The target was a bacterial 6-phospho-beta-glucosidase.

Target sequence: MSQKLKVVTIGGGSSYTPELLEGFIKRYHELPVSELWLVDVEGGKAKLDIIFDLCQRMIDNAGVPMKLYKTLDRREALKDADFVTTQLRVGQLPARELDERIH

Starting nanobody, numbered sequentially along the chain: QVQLVESGGGLVQPGGSLRLSCAASRSLSSFLAMGWYRQAPGKERESVASHFIRGKTAYADSVKGRFTISRDNAKNTVYLQMNSLKPEDTAVYYCTTIIMSNLDPSWGQGTQVTVSS

The two are predicted to dock like this:
Amino acid sequence: MSQKLKVVTIGGGSSYTPELLEGFIKRYHELPVSELWLVDVEGGKAKLDIIFDLCQRMIDNAGVPMKLYKTLDRREALKDADFVTTQLRVGQLPARELDERIH
Amino acid sequence: QVQLVESGGGLVQPGGSLRLSCAASRSLSSFLAMGWYRQAPGKERESVASHFIRGKTAYADSVKGRFTISRDNAKNTVYLQMNSLKPEDTAVYYCTTIIMSNLDPSWGQGTQVTVSS
């Protein structure tokens, strides 16, 4: 049996994105996130590019069949997404909210 | 921190049906995945059925067409309808879930299903 999930992370240029990715990699067999999109705004592009490169190396080292994308166009990213996260940091705990809005 | 309570197991003859329930202590809308695993004596635990947040489902080949996973958000309950049961379906069935804030699976205590004449 196999299923493939597309996940979109709004604010994907966050320094917390590698921690999220590590979680998805660890749980790939239970939660098969095969497509991950990192979305940010123009002002965050430089950090998005850095975080994307780091995350790509993590995927390559782990050997999971996950495809990583980056974009500044959230409408492109949200197409056919299975779920959406927003990178919010509230005090001492990472807070990732599910955004069930799908375009 | 998610509590899961399975029920509905029992003894049934081959060809019979059972419906397993898994009551969750949190709203199902926070779950990325919910699923059923089973473990027979001397065997490794195996995935049986999964229900993902947007409604995608997945089934083991050995149960396709016989088992159906579903959810009732109002009751915070996930179900496994098991039809056309066979002796090889005999196992302890576990409910599991994954939430965004903690990607480690939560597990219930299990419910025994025995298919025997």
């Amino acid at each position: 049996m196999s299923q493939k999930l597309k996940v979109v992370t709004i604010g994907g240029g966050s320094s917390y994105t590698p921690e999220l990715l590590e979680g998805f990699i660890k749980r790939y067999h239970e939660l098969p996130v095969s497509e991950l999109w990192l979305v940010d705004v123009e002002g965050g592009k430089a950090k998005l590019d850095i975080i994307f490169d780091l995350c790509q190396r993590m995927i390559d080292n782990a050997g999971v069949p996950m495809k990583l994308y980056k974009t500044l166009d959230r409408r492109e990213a949200l197409k056919d997404a299975d779920f959406v996260t927003t990178q919010l940091r509230v005090g001492q705990l990472p807070a990732r909210e599910l955004d069930e809005r799908i375009h | 921190q998610v509590q899961l309570v399975e029920s509905g197991g029992g003894l049934v003859q081959p060809g019979g049906s059972l419906r397993l329930s898994c009551a969750a202590s949190r709203s199902l809308s926070s779950f990325l995945a919910m699923g059923w695993y089973r473990q027979a004596p001397g065997k490794e635990r195996e995935s049986v059925a999964s229900h993902f947040i947007r409604g995608k489902t997945a089934y083991a080949d050995s149960v396709k067409g016989r088992f159906t996973i579903s959810r009732d958000n109002a009751k915070n309950t996930v179900y496994l309808q098991m039809n056309s049961l066979k002796p090889e379906d005999t196992a302890v069935y576990y409910c599991t879930t994954i939430i965004m804030s903690n990607l480690d699976p939560s597990w219930g205590q299990g419910t025994q299903v025995t298919v025997s004449s």

All structures and effects on binding were computed with a model, and none was measured.

## Candidate 1

Binder Ser29 was changed to Val and Asp104 to Tyr. Ser29, in CDR1, had grazed target Glu100, while Asp104, in CDR3, had formed salt bridges with target Lys26 and Arg27. The candidate underperformed the starting design in silico and was dropped. It could not be placed reliably on the target; lost charge pairing was one possible cause.

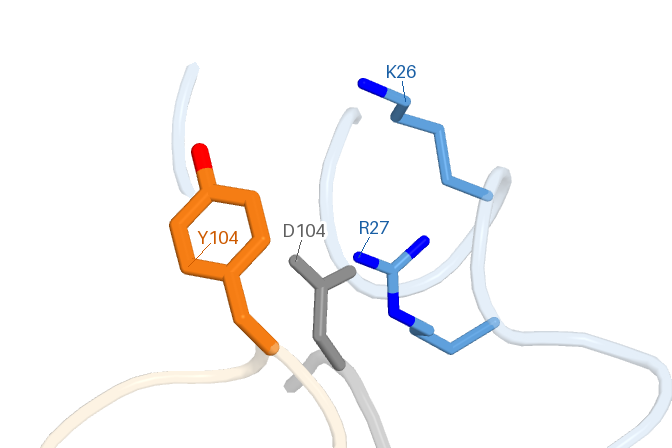
Asp104 to Tyr near target Lys26 and Arg27, with the old side chain gray, the new one orange and target residues blue. Throughout, dashed lines are the polar contacts of just the one model drawn; the description keeps to bonds found in a majority of the models.

## Candidate 2

In CDR2, Arg54 to Ser replaced a residue that had hydrogen-bonded to the backbone of target Ala81 and rested against Asp82 and Ile102. The candidate was predicted to bind far better and became the running best. Ser54 touched target Asp82 and hydrogen-bonded to it, suggesting that a short polar group suited this loop better than a long, flexible cation.

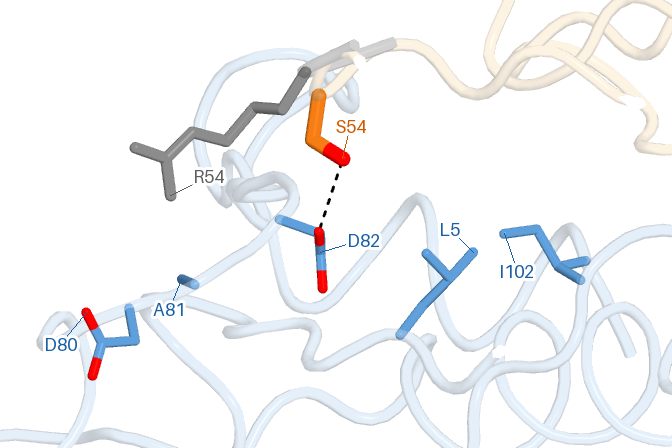
Arg54 to Ser, with target Ala81, Asp82 and Ile102.

## Candidate 3

Met34 to Thr in CDR1 was combined with Ser54 to Arg and, in CDR3, Ile99 to Ser and Met100 to Arg. Ser54 had engaged target Asp82 and Met100 target Thr85; the others had no steady contact. The result was far inferior by the score and was discarded. No dependable complex emerged. Undoing the favorable serine probably contributed.

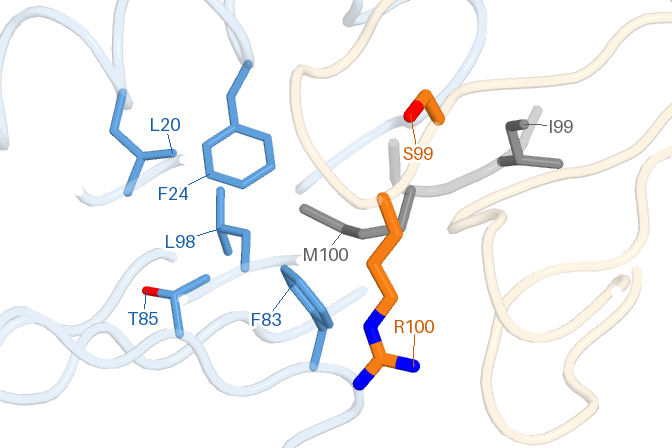
Met100 to Arg and Ile99 to Ser, with target Phe24, Phe83 and Thr85.

## Candidate 4

Lys56 to Asp reversed a charge in CDR2. The lysine had lain against target Gln3, hydrogen-bonded to the Lys4 backbone and formed a salt bridge with Asp82. This candidate came out far behind in the prediction and was not kept. Its placement was uncertain, but a short carboxylate would probably lose both polar links and repel target Asp82.

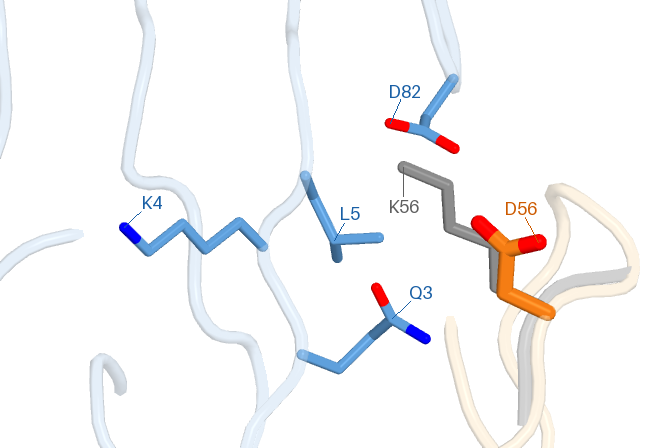
Lys56 to Asp, laid onto the earlier design's pose, with target Gln3, Lys4 and Asp82.

## Candidate 5

The substitutions were Thr57 to Ile and Ala58 to Gly in CDR2, with Asp104 to Ala and Pro105 to Asn in CDR3. The old residues had contacted, respectively, target Gln3, Met1, the Lys26 and Arg27 pair, and Arg27. The set underperformed by a wide margin in silico and was rejected.

Ile57 kept the backbone hydrogen bond to target Gln3, and Asn105 still met Arg27. However, Ala104 lost the salt bridges, Gly58 only brushed target Met1, and Met100 left target Thr85. These losses plausibly outweighed a new contact between framework Tyr37 and target Glu30.

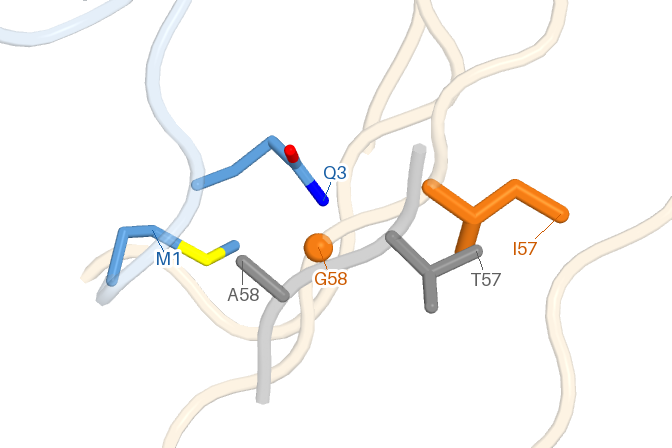
Ala58 to Gly and Thr57 to Ile, with target Met1 and Gln3.

## Candidate 6

Ser54 to Leu was paired with Leu103 to Ala in CDR3. Ser54 had hydrogen-bonded to target Asp82; Leu103 had covered target Gly23 and Phe24 and bonded through its backbone to Arg27. The pair was expected to hurt binding severely and was dropped. The modelled arrangement was unreliable, and losing either the hydroxyl or the hydrophobic cover could have been responsible.

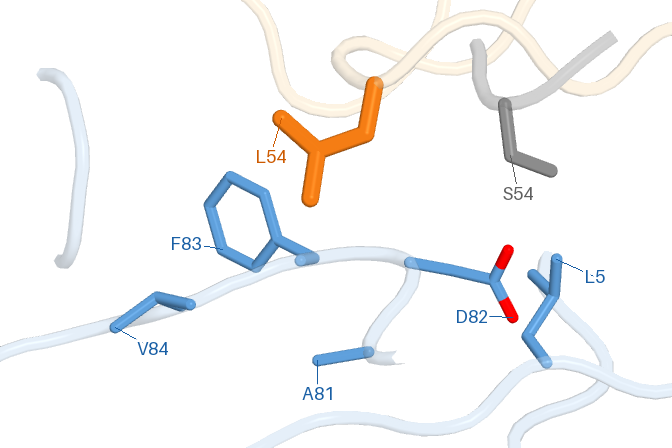
Ser54 to Leu, with target Ala81, Asp82 and Phe83.

## Candidate 7

This candidate carried Ala33 to Gln, Tyr59 to Ser, Met100 to Ala and Pro105 to Leu, spanning all three CDRs. Ala33 had lightly touched target Glu30 and Leu31, and Tyr59 target Met1. Met100 had rested on target Thr85, and Pro105 on target Arg27. The combination came out ahead in the prediction and became the running best.

Leu105 now lay against target Glu30, which also gained a hydrogen bond from binder Tyr37, while the other new residues made only marginal contacts. Closer engagement of Glu30 may have outweighed the lost salt bridge between binder Asp104 and target Arg27.

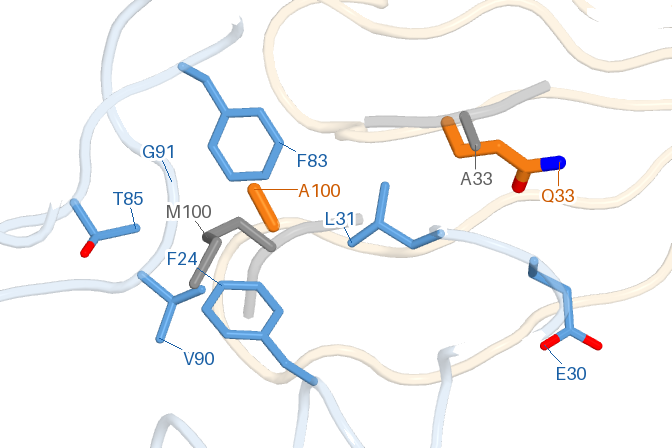
Met100 to Ala and Ala33 to Gln, with target Glu30, Leu31, Thr85, Val90 and Gly91.

## Candidate 8

Leu105 to Pro reverted only the residue that had settled against target Glu30. It was predicted to bind worse, so leucine stayed. Proline returned to target Arg27 and the Asp104 salt bridge to that arginine reappeared, but binder Tyr37 lost its hydrogen bond to Glu30. The arrangement around Glu30 therefore seemed more valuable than that salt bridge.

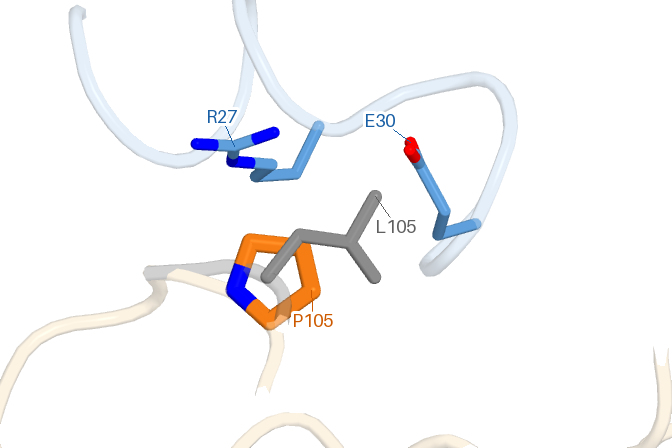
Leu105 to Pro, with target Arg27 and Glu30.

## Candidate 9

Ser59 to Asp altered a CDR2 residue that had only skimmed target Met1. The candidate was about level by the score, and the running best stood. Aspartate made similarly faint contact, consistent with a peripheral position able to accommodate a negative charge.

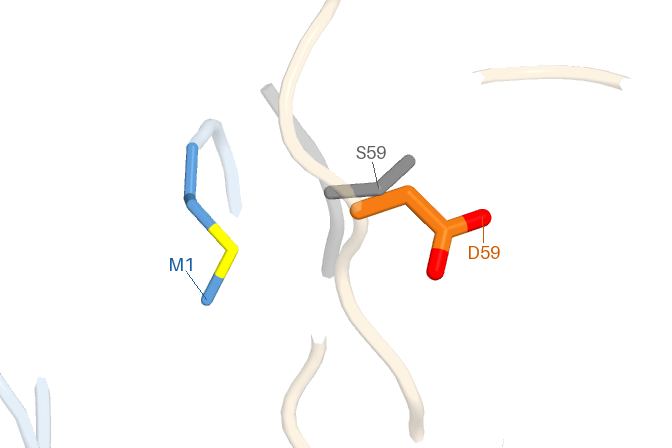
Ser59 to Asp, with target Met1.

## Candidate 10

Leu32 to Phe in CDR1 accompanied Leu105 to Phe. Leu32 had contacted target Leu31, Phe83 and Gly91, and Leu105 target Glu30. The candidate was inferior by the score and was set aside. Phe32 exchanged target Gly91 for Phe24, Phe105 added target Arg27, and framework Ser47 lost target Met1. These contacts did not clearly explain the decline.

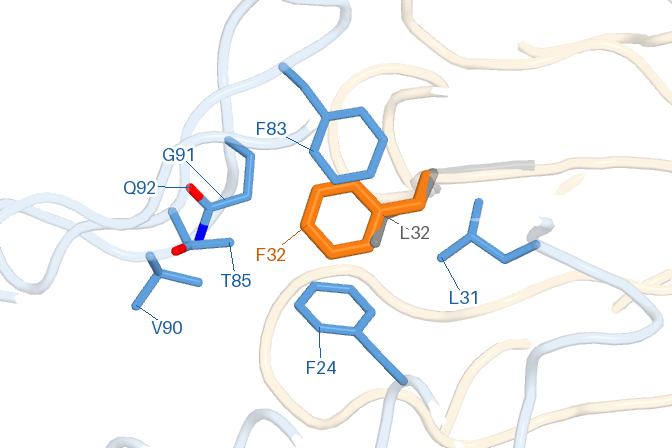
Leu32 to Phe, with target Phe24, Leu31, Phe83 and Gly91.

## Candidate 11

Ile53 to Tyr in CDR2 joined Ile98 to Met, Asp104 to Ser and Leu105 to Tyr in CDR3. Ile53 had leaned on target Phe83, Ile98 on target Arg27 and Glu30, and Leu105 on Glu30; Asp104 had grazed Arg27. Predicted binding was far worse, and none was retained. No trustworthy pose resulted, although enlarging three contact residues might have crowded the interface.

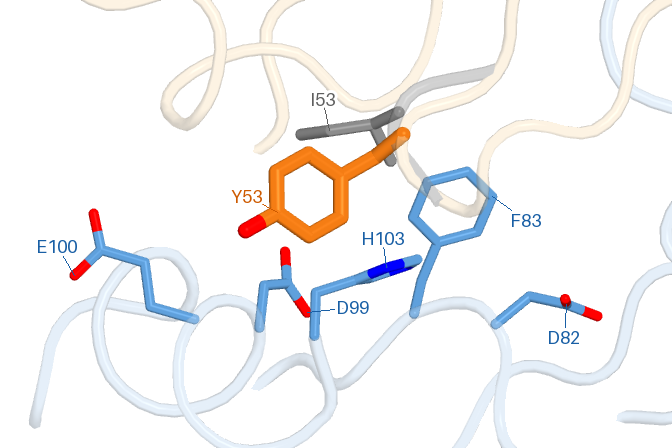
Ile53 to Tyr, with target Asp82, Phe83 and Glu100.

## Candidate 12

The binder received Ile53 to Val, Ala58 to Val, Ser59 to Arg and Asp104 to Pro. Ile53 had met target Phe83, and Ala58 target Met1 and Gln3, while Ser59 and Asp104 had brushed target Met1 and Arg27, respectively. The candidate fell far behind in the prediction and was discarded. With its geometry unresolved, no single substitution could be blamed.

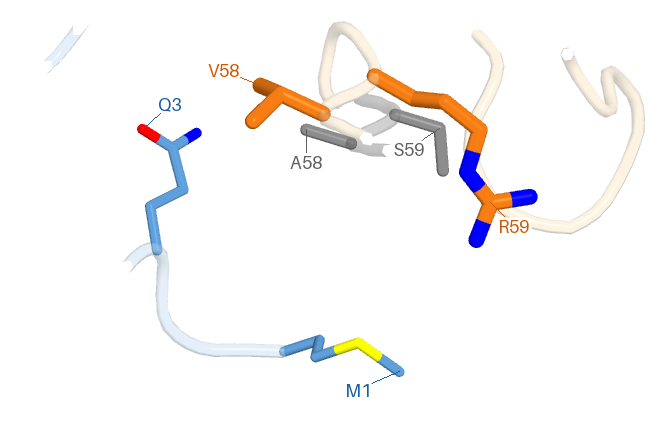
Ala58 to Val and Ser59 to Arg, with target Met1 and Gln3.

## Candidate 13

Ser50 to Asp, Phe52 to Ser and Ser54 to Arg in CDR2 came with Leu103 to Val. Phe52 had nestled among target Gln3, Leu5, Leu31 and Pro32, and Leu103 against target Gly23, Phe24 and Val90. Ser50 had skimmed target Met1, and Ser54 had bonded to target Asp82. The set underperformed heavily in silico and was dropped. It had no well-defined placement, plausibly because two hydrophobic anchors were cut back while the less favorable Arg54 returned.

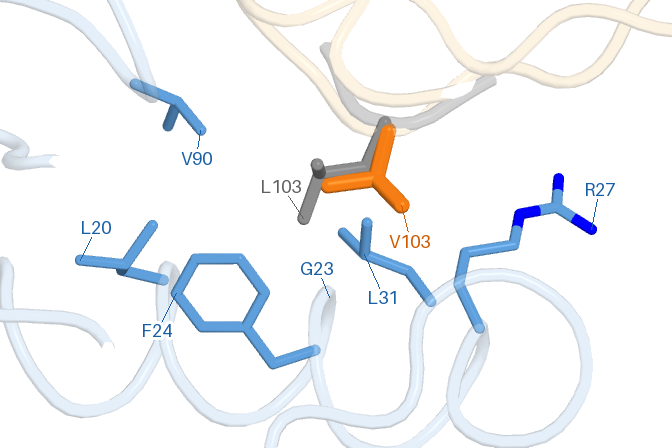
Leu103 to Val, laid onto the earlier design's pose, with target Gly23, Phe24, Arg27 and Val90.

## Candidate 14

Ser50 to Ile enlarged a residue in faint contact with target Met1. The substitution was expected to hurt binding greatly and was not adopted. Ile50 pressed against Met1, and binder Gln33 gained contacts with target Glu30 and Leu31. However, framework Tyr37 lost its hold on Glu30 and Ser47 left Met1, suggesting that the branched side chain disturbed neighboring contacts.

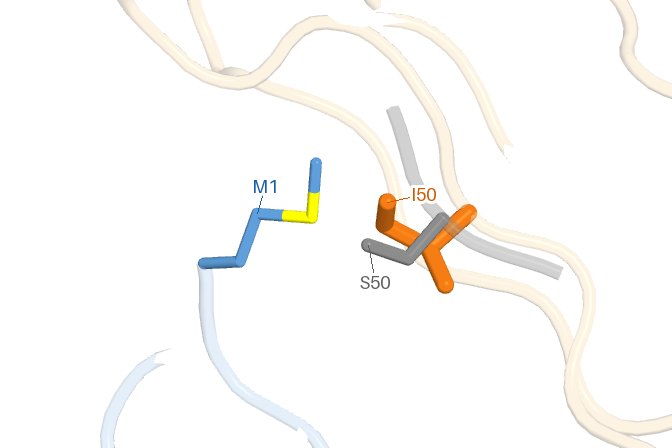
Ser50 to Ile, with target Met1.

## Candidate 15

Lys56 to Pro and Ala58 to Glu both fell in CDR2. Lys56 had linked target Gln3, Lys4 and Asp82, and Ala58 had sat against target Met1 and Gln3. By the score, the pair was far inferior and was rejected. The complex could not be modelled with confidence. Losing lysine's polar links was again a likely factor, though proline's rigidity or the added glutamate could also have mattered.

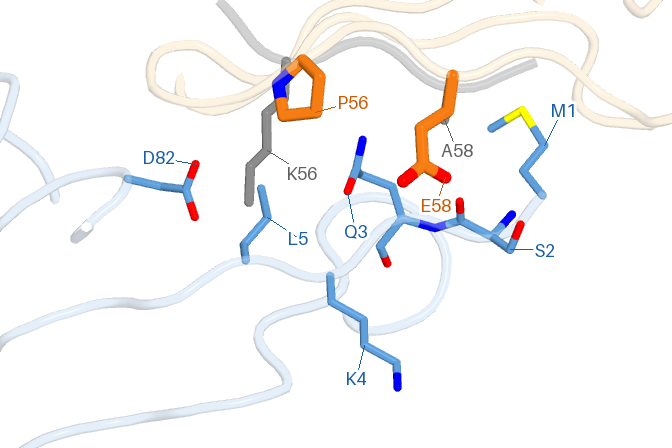
Lys56 to Pro and Ala58 to Glu, laid onto the earlier design's pose, with target Met1, Gln3, Lys4 and Asp82.

## Candidate 16

Ser50 to Phe was combined with Ile98 to Val. Ser50 had scarcely reached target Met1, whereas Ile98 had contacted target Arg27 and Glu30. The candidate outperformed the running best in silico and replaced it.

Phe50 spread across target Met1, His29 and Glu30, and Val98 kept the Glu30 contact. Binder Ser47 gained a hydrogen bond to target His29, and Gln33 one to the Glu30 backbone, while Tyr37 stayed engaged. A flat ring may have fitted where branched isoleucine did not, although its contribution was not separated from that of Val98.

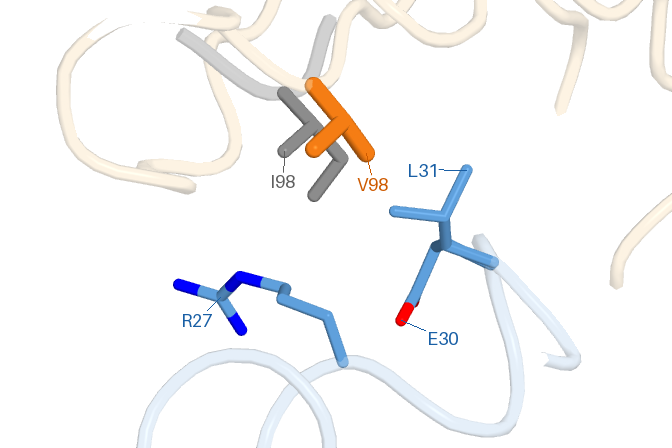
Ile98 to Val, with target Arg27, Glu30 and Leu31.

## Candidate 17

Leu105 to Phe, made alone, replaced a side chain that now lay against target Arg27 and Glu30. The candidate was predicted to bind far worse, and leucine was retained. No reliable pose was obtained. Together with the earlier aromatic variants here, this suggested that a rigid ring fitted less well than leucine.

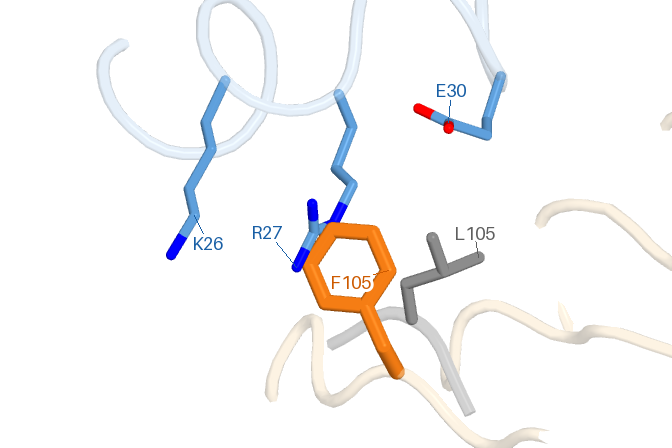
Leu105 to Phe, laid onto the earlier design's pose, with target Lys26, Arg27 and Glu30.

## Candidate 18

Phe52 to Met was paired with Ala58 to Ile. Phe52 had contacted target Gln3, Leu5, Leu31 and Pro32, and Ala58 target Met1. The pair came out far behind in the prediction and was dropped. Its orientation was uncertain; loss of the ring, crowding at position 58, or both could have been responsible.

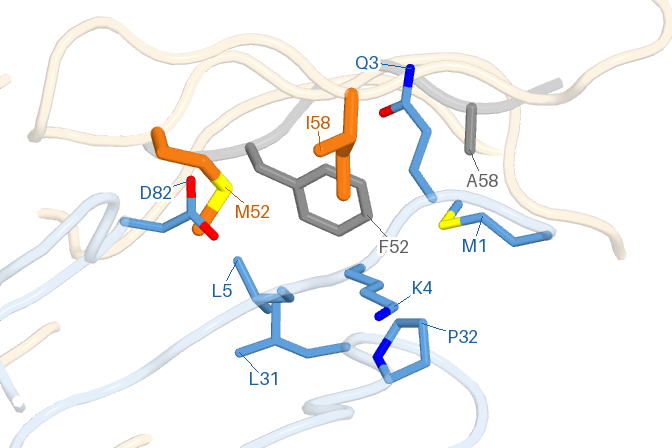
Phe52 to Met and Ala58 to Ile, with target Met1, Gln3, Leu5, Leu31 and Pro32.

## Overall design and target preferences

Candidate 16 was the overall best, with a confidently modelled interface and far better predicted binding than the start. It carried Ala33 to Gln, Ser50 to Phe, Arg54 to Ser, Tyr59 to Ser, Ile98 to Val, Met100 to Ala and Pro105 to Leu.

Final sequence: QVQLVESGGGLVQPGGSLRLSCAASRSLSSFLQMGWYRQAPGKERESVAFHFISGKTASADSVKGRFTISRDNAKNTVYLQMNSLKPEDTAVYYCTTVIASNLDLSWGQGTQVTVSS

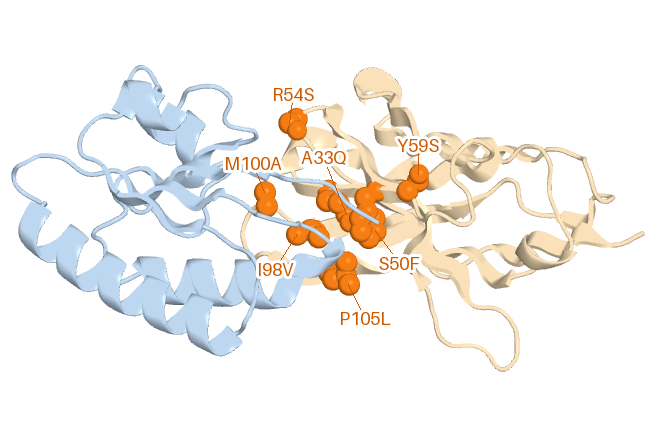
The whole final complex, with the target pale blue, the binder pale orange and side chains that differ from the start as orange spheres.

The predictions favored a small polar Ser54 and a long, positive Lys56 facing target Asp82, and an aliphatic Leu105 beside target Arg27 and Glu30. Single substitutions supported each choice. They also favored Phe50 together with Val98 around target His29 and Glu30, amid hydrogen bonds from binder Gln33, Tyr37 and Ser47. Hydrophobic binder residues Leu32, Phe52, Ile53 and Leu103 covered target Leu5, Phe24, Leu31 and Phe83 and appeared worth preserving, although they were altered only in combinations.

The predictions argued against arginine at binder position 54, aspartate at 56, isoleucine at 50, and proline or phenylalanine at 105. Added bulk alone was not enough: where larger residues were favored, the hydrogen bond from binder Tyr37 to target Glu30 was also gained or kept.